# Designing a minibinder for a ParA ATPase

Our target is a ParA family partition ATPase from Salinibacter ruber.

Here is its sequence: MPLRAGIISAKGGSGKSTLAVNLARAIQLDGKEVAVVDTDPQRSATEWGTRQPEGYVLPVRHVNDAEGDSLYERLCAASDGVDVAVIDGSAKLDGATGAIVRASHAVLIPVQPTPMDSWGIRSVVKVVKDTGTRAGLVVSRQIVGTNLAGEVADGIEGYDLPIFDARTSQRVAYAESMFEGKTVLDVPGAKKAAREIQDIATELAQLLEAE

And here is our starting binder, a helical protein of 64 residues: GSEEIARLMIARMYAAGDGLAGYKKLAADIGLLSDDEKRQMLRDLGDSDDEDIRLVVKVIRRQL

Computed backbone of the complex, before any changes:
């Protein structure tokens, strides 16, 4: 039975698709069979998939516009034949969110370090808690030199979900690697980005395997 | 100067969104430069060790 990790954000621009693709590659490099399942209407992960160079294979499977039980069933079918499916979820709360959370064994919620983004995750958190699905918060796209710890703690501490120690920063490596159909794990000059992705993947694996 | 322009383009890249969308914004902004402006930026920035500046330089070279 495949494990499914849903990547869900409350707001566009959180780095969700970049995170999904990079985490899927990290899991694949750890020896698992992995697919990315793209449910996002913008199809960013699907576009990335079309750019992959010959001989570099991370499957990306697109799930058409669907909601509710139909979407749940398609998510399960789209994860057939792999050990782990990484579901690139909606960039905003919509009719697909409930099905994605229901299909997921763990949900990862990227949060940018701004007060407004922190407020926008409340509805995603409610869906996760209502389903009892394991979830964690990851700070994404932080800007070096900001008071990130204080702002994140104030904005998200009360949600009673694990906050990952690992974070992503704004790095050009994510944009460049995505354009090339690669990940930061495949680009020799992207060591800082690769490390933060590997660290997040470790915490996600712990969440997926929790009892 | 050239560094200030490159930094603004990188900031606009990040504001445009995730990976591919950001890259496309950067390429479009650089595409608005004349060839003379692109060459001037290469002269000014081509030896930089800064990762942000190196991406700008790479995109300029791809368009020339």
């Amino acid at each position: 039975m495949p494990l499914r990790a849903g990547i869900i954000s409350a707001k566009g621009g959180s780095g969700k698709s970049t995170l999904a693709v990079n985490l899927a590659r990290a899991i694949q490099l750890d020896g698992k069979e992995v697919a990315v399942v793209d449910t996002d209407p913008q199809r960013s992960a699907t576009e990335w998939g079309t750019r992959q160079p010959e001989g570099y294979v991370l499957p990306v499977r697109h799930v058409n516009d669907a909601e509710g039980d139909s979407l749940y069933e398609r998510l399960c079918a789209a994860s057939d034949g792999v050990d782990v499916a990484v579901i690139d979820g909606s960039a905003k709360l919509d009719g697909a969110t409930g099905a994605i959370v229901r299909a997921s064994h763990a949900v990862l919620i990227p949060v940018q370090p701004t007060p407004m983004d922190s407020w926008g995750i409340r509805s995603v958190v409610k869906v996760v808690k209502d389903t009892g699905t394991r979830a964690g918060l990851v700070v994404s796209r932080q800007i070096v030199g900001t008071n990130l710890a204080g702002e994140v703690a104030d904005g998200i501490e009360g949600y009673d979900l694990p906050i990952f120690d690992a974070r992503t920063s704004q790095r050009v490596a994510y944009a460049e690697s995505m354009f090339e159909g690669k990940t930061v794990l495949d680009v020799p000059g992207a060591k800082k980005a690769a490390r933060e992705i590997q660290d997040i993947a470790t915490e996600l694996a712990q969440l997926l395997e929790a009892e | 100067g050239s560094e200030e322009i490159a930094r603004l383009m990188i900031a606009r890249m990040y504001a445009a969104g995730d990976g591919l969308a950001g890259y496309k914004k950067l390429a479009a902004d650089i595409g608005l430069l004349s060839d003379d402006e692109k060459r001037q930026m290469l002269r000014d920035l081509g030896d930089s060790d800064d990762e942000d500046i190196r991406l700008v330089v790479k995109v300029i070279r791809r368009q020339l």

The site centers on the target helix running from Val172 to Glu180, with Thr18, Arg51 and Arg141 nearby. The binder meets it with helices 1, 2 and 4 and the loop after helix 1. All structures and binding effects here are computed, not measured.

Mutations are always in the binder. Each variant is built on the incumbent, the best design so far, and replaces it only if predicted binding improves.

## The loop and its flanking helices

We begin with D18Q and Y23N, and predicted affinity decreases sharply. In the incumbent, loop residue Asp18 hydrogen-bonds to target Thr18, while Tyr23 on helix 2 lies against target Ala175, Glu176 and Phe179. Asparagine probably covers that patch poorly, but the variant cannot be placed reliably enough to tell.

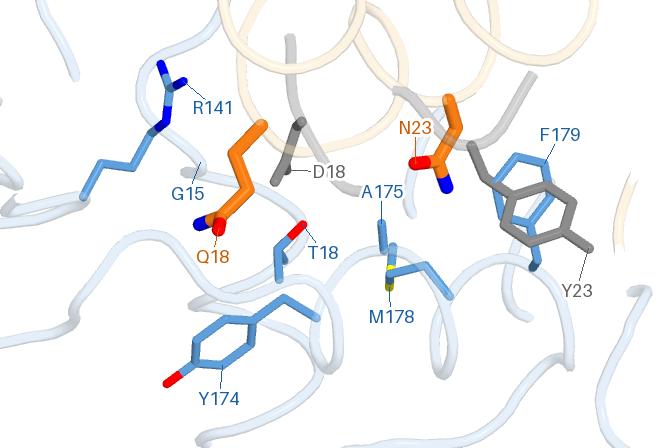
D18Q and Y23N, with old side chains in gray, new ones in orange, and target residues including Thr18 and Phe179 in blue. Dashes in these pictures mark polar contacts in a single prediction; only those that persist from model to model count as bonds in the text.

D18I with G19L brings a large predicted loss. Binder Asp18 and the backbone of Gly19, on helix 2, both hydrogen-bond to target Thr18. Bulky hydrophobic groups may not suit this polar spot, though we have no dependable structure to check.

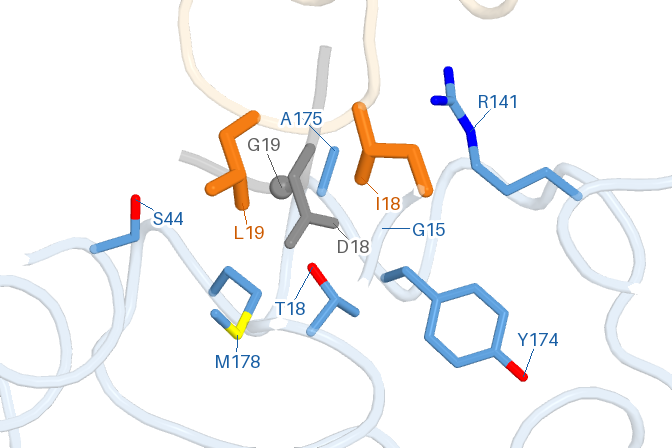
D18I and G19L near target Gly15, Thr18 and Arg141.

D18Q with Y23E is expected to reduce affinity. The binder's new Gln18 hydrogen-bonds to the backbone of target Ser169 and Arg171, and its Glu23 forms a salt bridge with target Arg51. These additions apparently fail to offset losing the aromatic ring and some of helix 1's packing against target Arg171 and Val172.

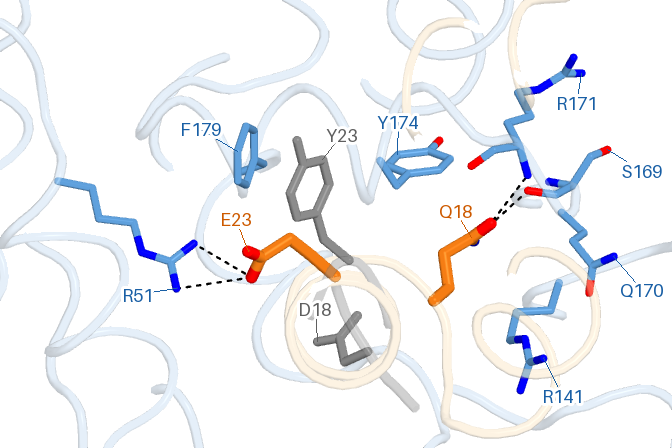
D18Q and Y23E with target Arg51, Ser169, Arg171 and Phe179.

With Y14T and Y23W, predicted binding is greatly reduced. Binder Tyr14, on helix 1, rests against target Gln170 and Arg171, which threonine may be too short to cover. No trustworthy complex emerges, and we cannot separate that effect from the larger ring at position 23.

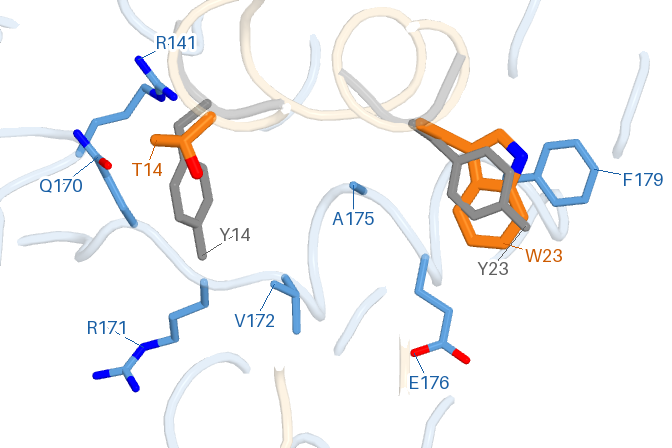
Y14T and Y23W beside target Gln170, Arg171 and Phe179.

## Around target Val172 and Phe179

Y14F with L55I is expected to enhance affinity, and this variant becomes the incumbent. Without the hydroxyl, binder Phe14 gives up a hydrogen bond to the backbone of target Val172 and packs against that residue instead. On helix 4, Ile55 keeps leucine's contacts with target Val172 and Glu176 and adds Ala173. Nearby, binder Asp52 now hydrogen-bonds to the Val172 backbone, and binder Glu51 reaches target Lys192. A snugger fit around the valine is a plausible explanation, with either mutation contributing.

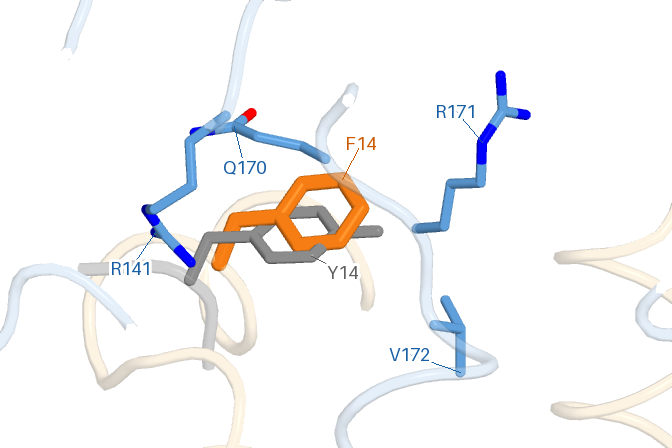
Y14F among target Arg141, Gln170, Arg171 and Val172.

Next come Y23W and E51N, and predicted affinity decreases. Tryptophan touches the same target residues as tyrosine. On helix 4, however, the shorter Asn51 loses glutamate's hydrogen bonds to the backbone of target Lys191 and Lys192, and binder Asp52 loses its bond to target Val172. That loosening may explain the result.

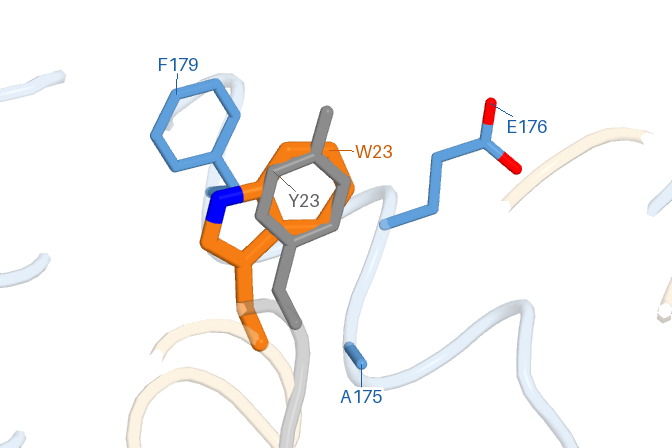
Y23W against target Ala175, Glu176 and Phe179.

I10F with L20M gives a predicted loss. On helix 1, Phe10 touches target Val172 just as isoleucine does. On helix 2, Met20 keeps leucine's contacts with target Glu47, Arg51 and Phe179 but loses Met178. Helix 4 also sheds some salt bridges, so the cost may be spread across the interface.

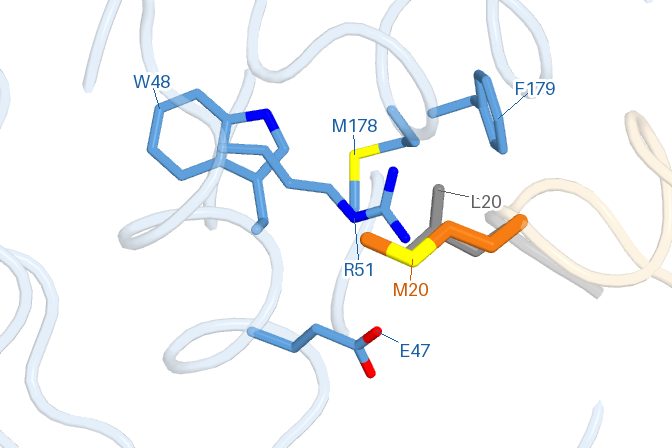
L20M with target Glu47, Arg51, Met178 and Phe179.

With L20G and K58R, predicted affinity increases, and both are carried forward. Binder Gly20 leaves target Glu47 and Arg51 and only grazes Met178 and Phe179, while binder Lys24 settles against that phenylalanine. On helix 4, Arg58 keeps lysine's salt bridge to target Glu176 but not the one to Glu180. The contacts alone do not explain the gain, though less bulk might help helix 2 seat itself.

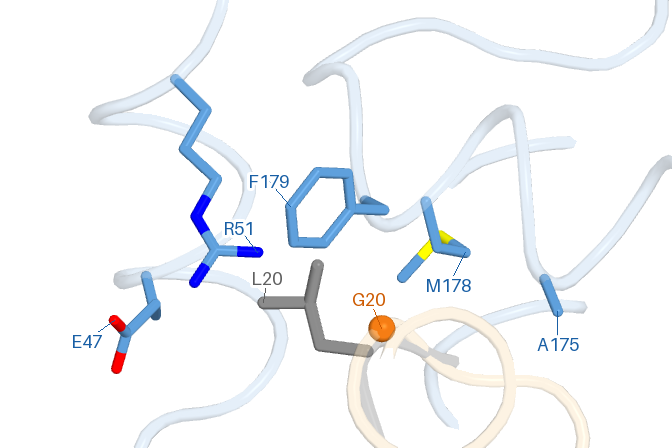
L20G near target Ala175, Met178 and Phe179.

## Along the target helix and its neighboring loops

R54L with I55T is expected to reduce affinity substantially. Binder Arg54, on helix 4, only brushes target Gly189, and leucine finds no lasting partner. Binder Thr55 loses target Ala173, which suggests that a smaller, polar side chain fills this nonpolar spot poorly.

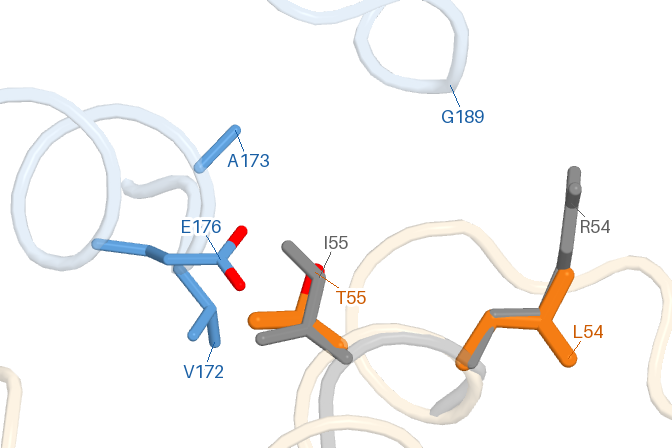
I55T and R54L with target Val172, Ala173, Glu176 and Gly189.

For D18E with D52K, the predicted loss is large. In the incumbent, Asp18 forms a salt bridge with target Arg141, and Asp52 bonds to the backbone of target Val172. Neither replacement holds a steady contact, and the binder sits differently. Lysine cannot accept a hydrogen bond as aspartate does, which may contribute.

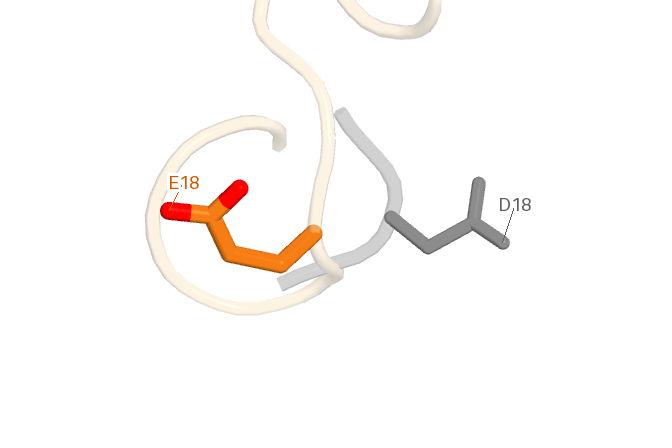
D18E, with the old binder laid onto the new pose and no target residue close enough to draw.

With I10L and M13R, predicted binding is sharply reduced. Binder Ile10 and Met13, both on helix 1, cover target Val172, and the methionine also meets target Ala175. Burying a charge there is probably costly, although the variant's placement is too uncertain to confirm this.

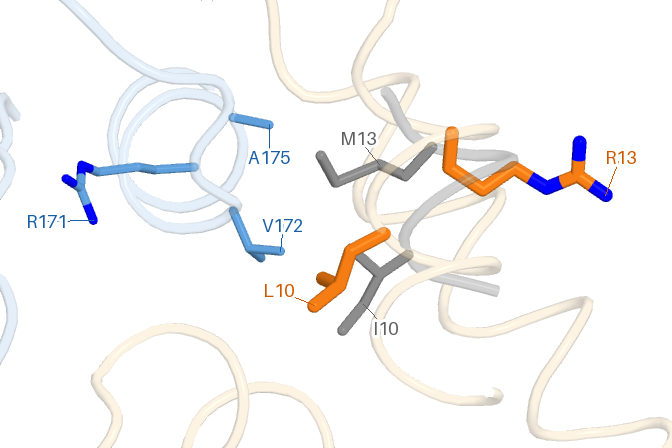
M13R and I10L near target Arg171, Val172 and Ala175.

Now take I55N and R62K: predicted affinity decreases steeply. On helix 4, Lys62 keeps arginine's salt bridge to target Glu180 and adds one to Glu176. Binder Asn55, however, loses target Ala173 and Glu176, retaining only Val172. Extra charge pairing seems a poor substitute for isoleucine's packing.

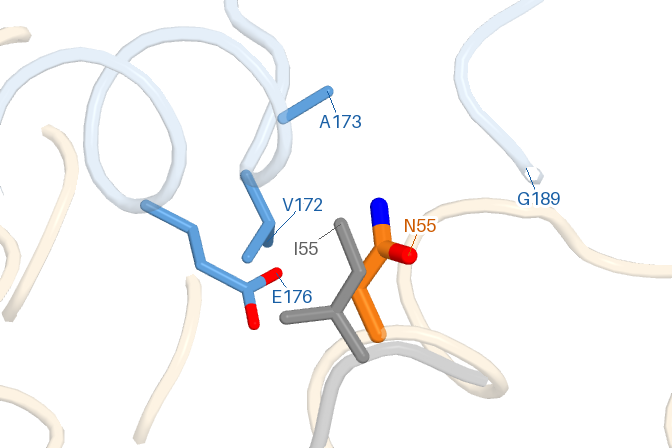
I55N beside target Val172, Ala173 and Glu176.

D18N with Y23I produces a large predicted loss. Neutral binder Asn18 hydrogen-bonds to target Arg141 but loses the salt bridge, along with contacts to target Thr18, Tyr174 and Ala175. Binder Ile23 keeps tyrosine's partners, so the visible damage is in the loop, though the missing ring may also matter.

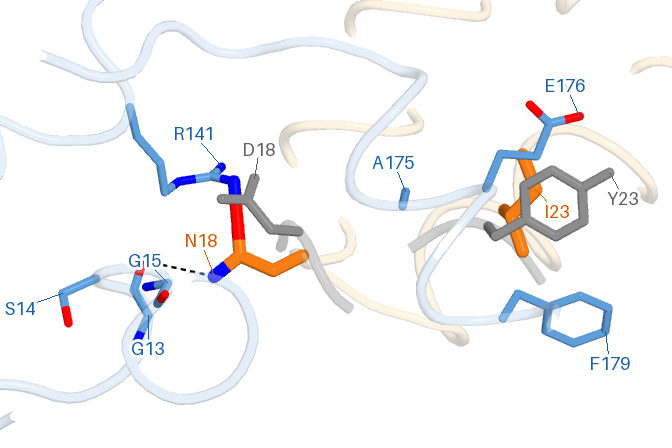
D18N and Y23I with target Arg141, Ala175 and Phe179.

I10E and Y23D together are expected to reduce affinity greatly, and they yield no reliable arrangement. Acids replace the binder side chains covering target Val172 and Phe179. They presumably suit those nonpolar surfaces badly, and target Glu176 may repel them.

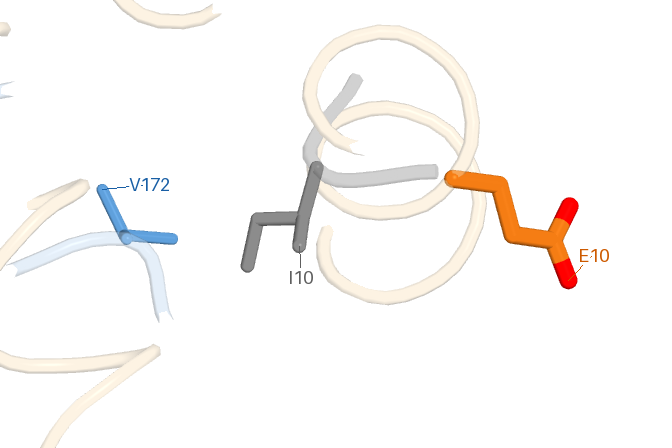
I10E beside target Val172, with the variant laid onto the earlier design's pose.

## Near target Thr18, Arg141 and Lys192

With G19I and E51I, predicted affinity decreases markedly. Binder Gly19 sits lightly against target Thr18, Ala175 and Met178, where a branched side chain might crowd. Binder Ile51 cannot reproduce glutamate's hydrogen bonds to the backbone of target Lys191 and Lys192. Without a credible model of this complex, both explanations remain tentative.

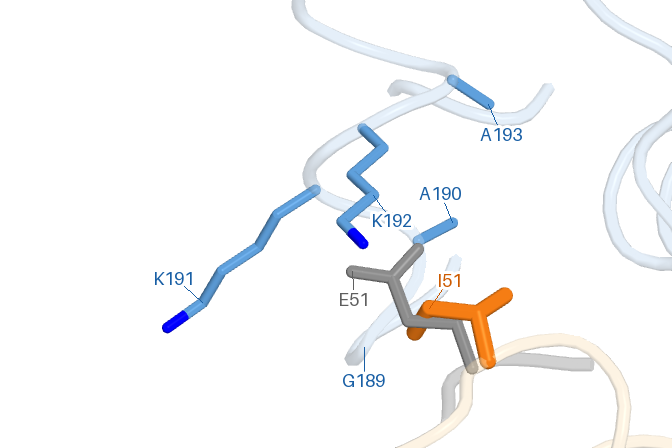
E51I near target Lys191 and Lys192, with the variant laid onto the earlier design's pose.

F14Y with E51D leaves predicted binding much reduced. The restored binder Tyr14 hydrogen-bonds to the backbone of target Gln170 but loses the packing against Val172. Binder Asp51 keeps its charge yet scarcely reaches target Lys192, suggesting that length matters here.

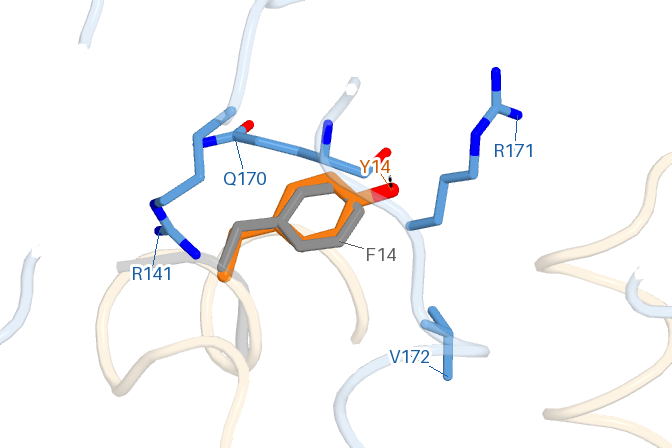
F14Y among target Arg141, Gln170, Arg171 and Val172.

I55T with R62Q gives a large predicted loss. Binder Thr55 retains target Val172 but loses Ala173 and Glu176, while neutral binder Gln62 gives up the salt bridge to target Glu180. Both changes probably loosen helix 4's hold.

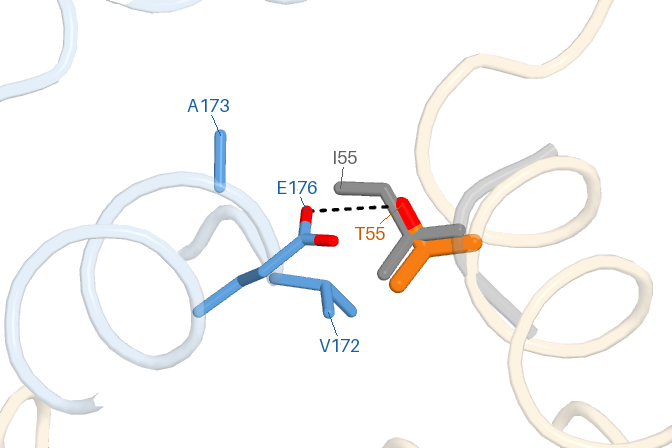
I55T against target Val172, Ala173 and Glu176.

With G19D and G20A, predicted binding is improved, and we have a new incumbent. Binder Asp19 hydrogen-bonds to target Thr18 and packs against Tyr174, Ala175 and Met178, where glycine makes little contact. It also takes over the salt bridge to target Arg141 from binder Asp18. Binder Ala20 sets its methyl group against target Met178 and Phe179. The relocated charge and the added packing may both help.

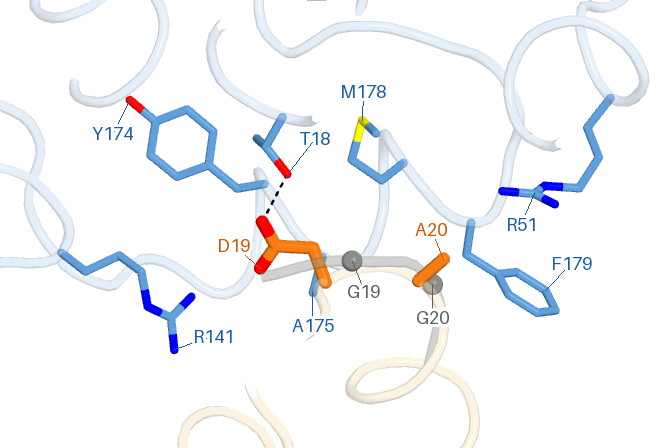
G19D and G20A with target Thr18, Arg141, Met178 and Phe179.

## The whole interface

This incumbent is our best design overall. Relative to the start it carries Y14F, G19D, L20A, L55I and K58R, for a large predicted gain and a confidently modelled interface.

Its sequence is: GSEEIARLMIARMFAAGDDAAGYKKLAADIGLLSDDEKRQMLRDLGDSDDEDIRIVVRVIRRQL

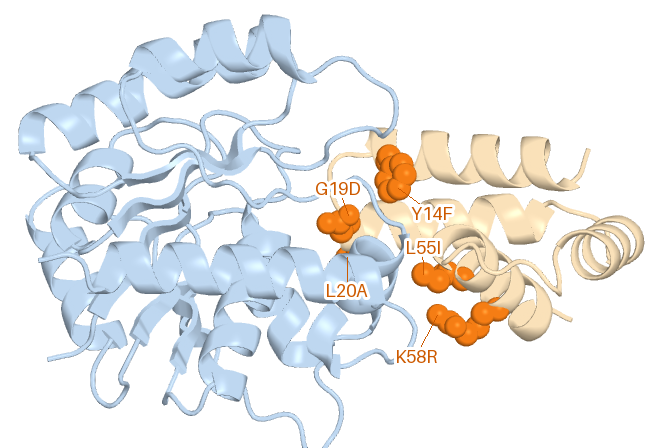
The final complex, with the target in pale blue, the binder in pale orange, and side chains that differ from the start as orange spheres.

So what does this target want? The mutations come in pairs, so preferences at single positions are inferences. The predictions favor a hydrophobic collar around target Val172, made of binder Ile10, Met13, Phe14 and Ile55. Against target Phe179, they favor tyrosine at binder position 23 and a small residue at 20.

Around that core, they favor well-placed charges: binder Asp19 for target Thr18 and Arg141, binder Asp52 for the backbone of target Val172, and binder Glu51 to reach target Lys192. Basic side chains at binder positions 58 and 62 complement target Glu176 and Glu180.

The predictions disfavor designs with charges at binder positions 10 or 13, small polar residues at 55, acids at 23, bulky hydrophobic groups at 19, or a shortened side chain at 51. Above all, they favor keeping the nonpolar center covered and pairing charges around its rim.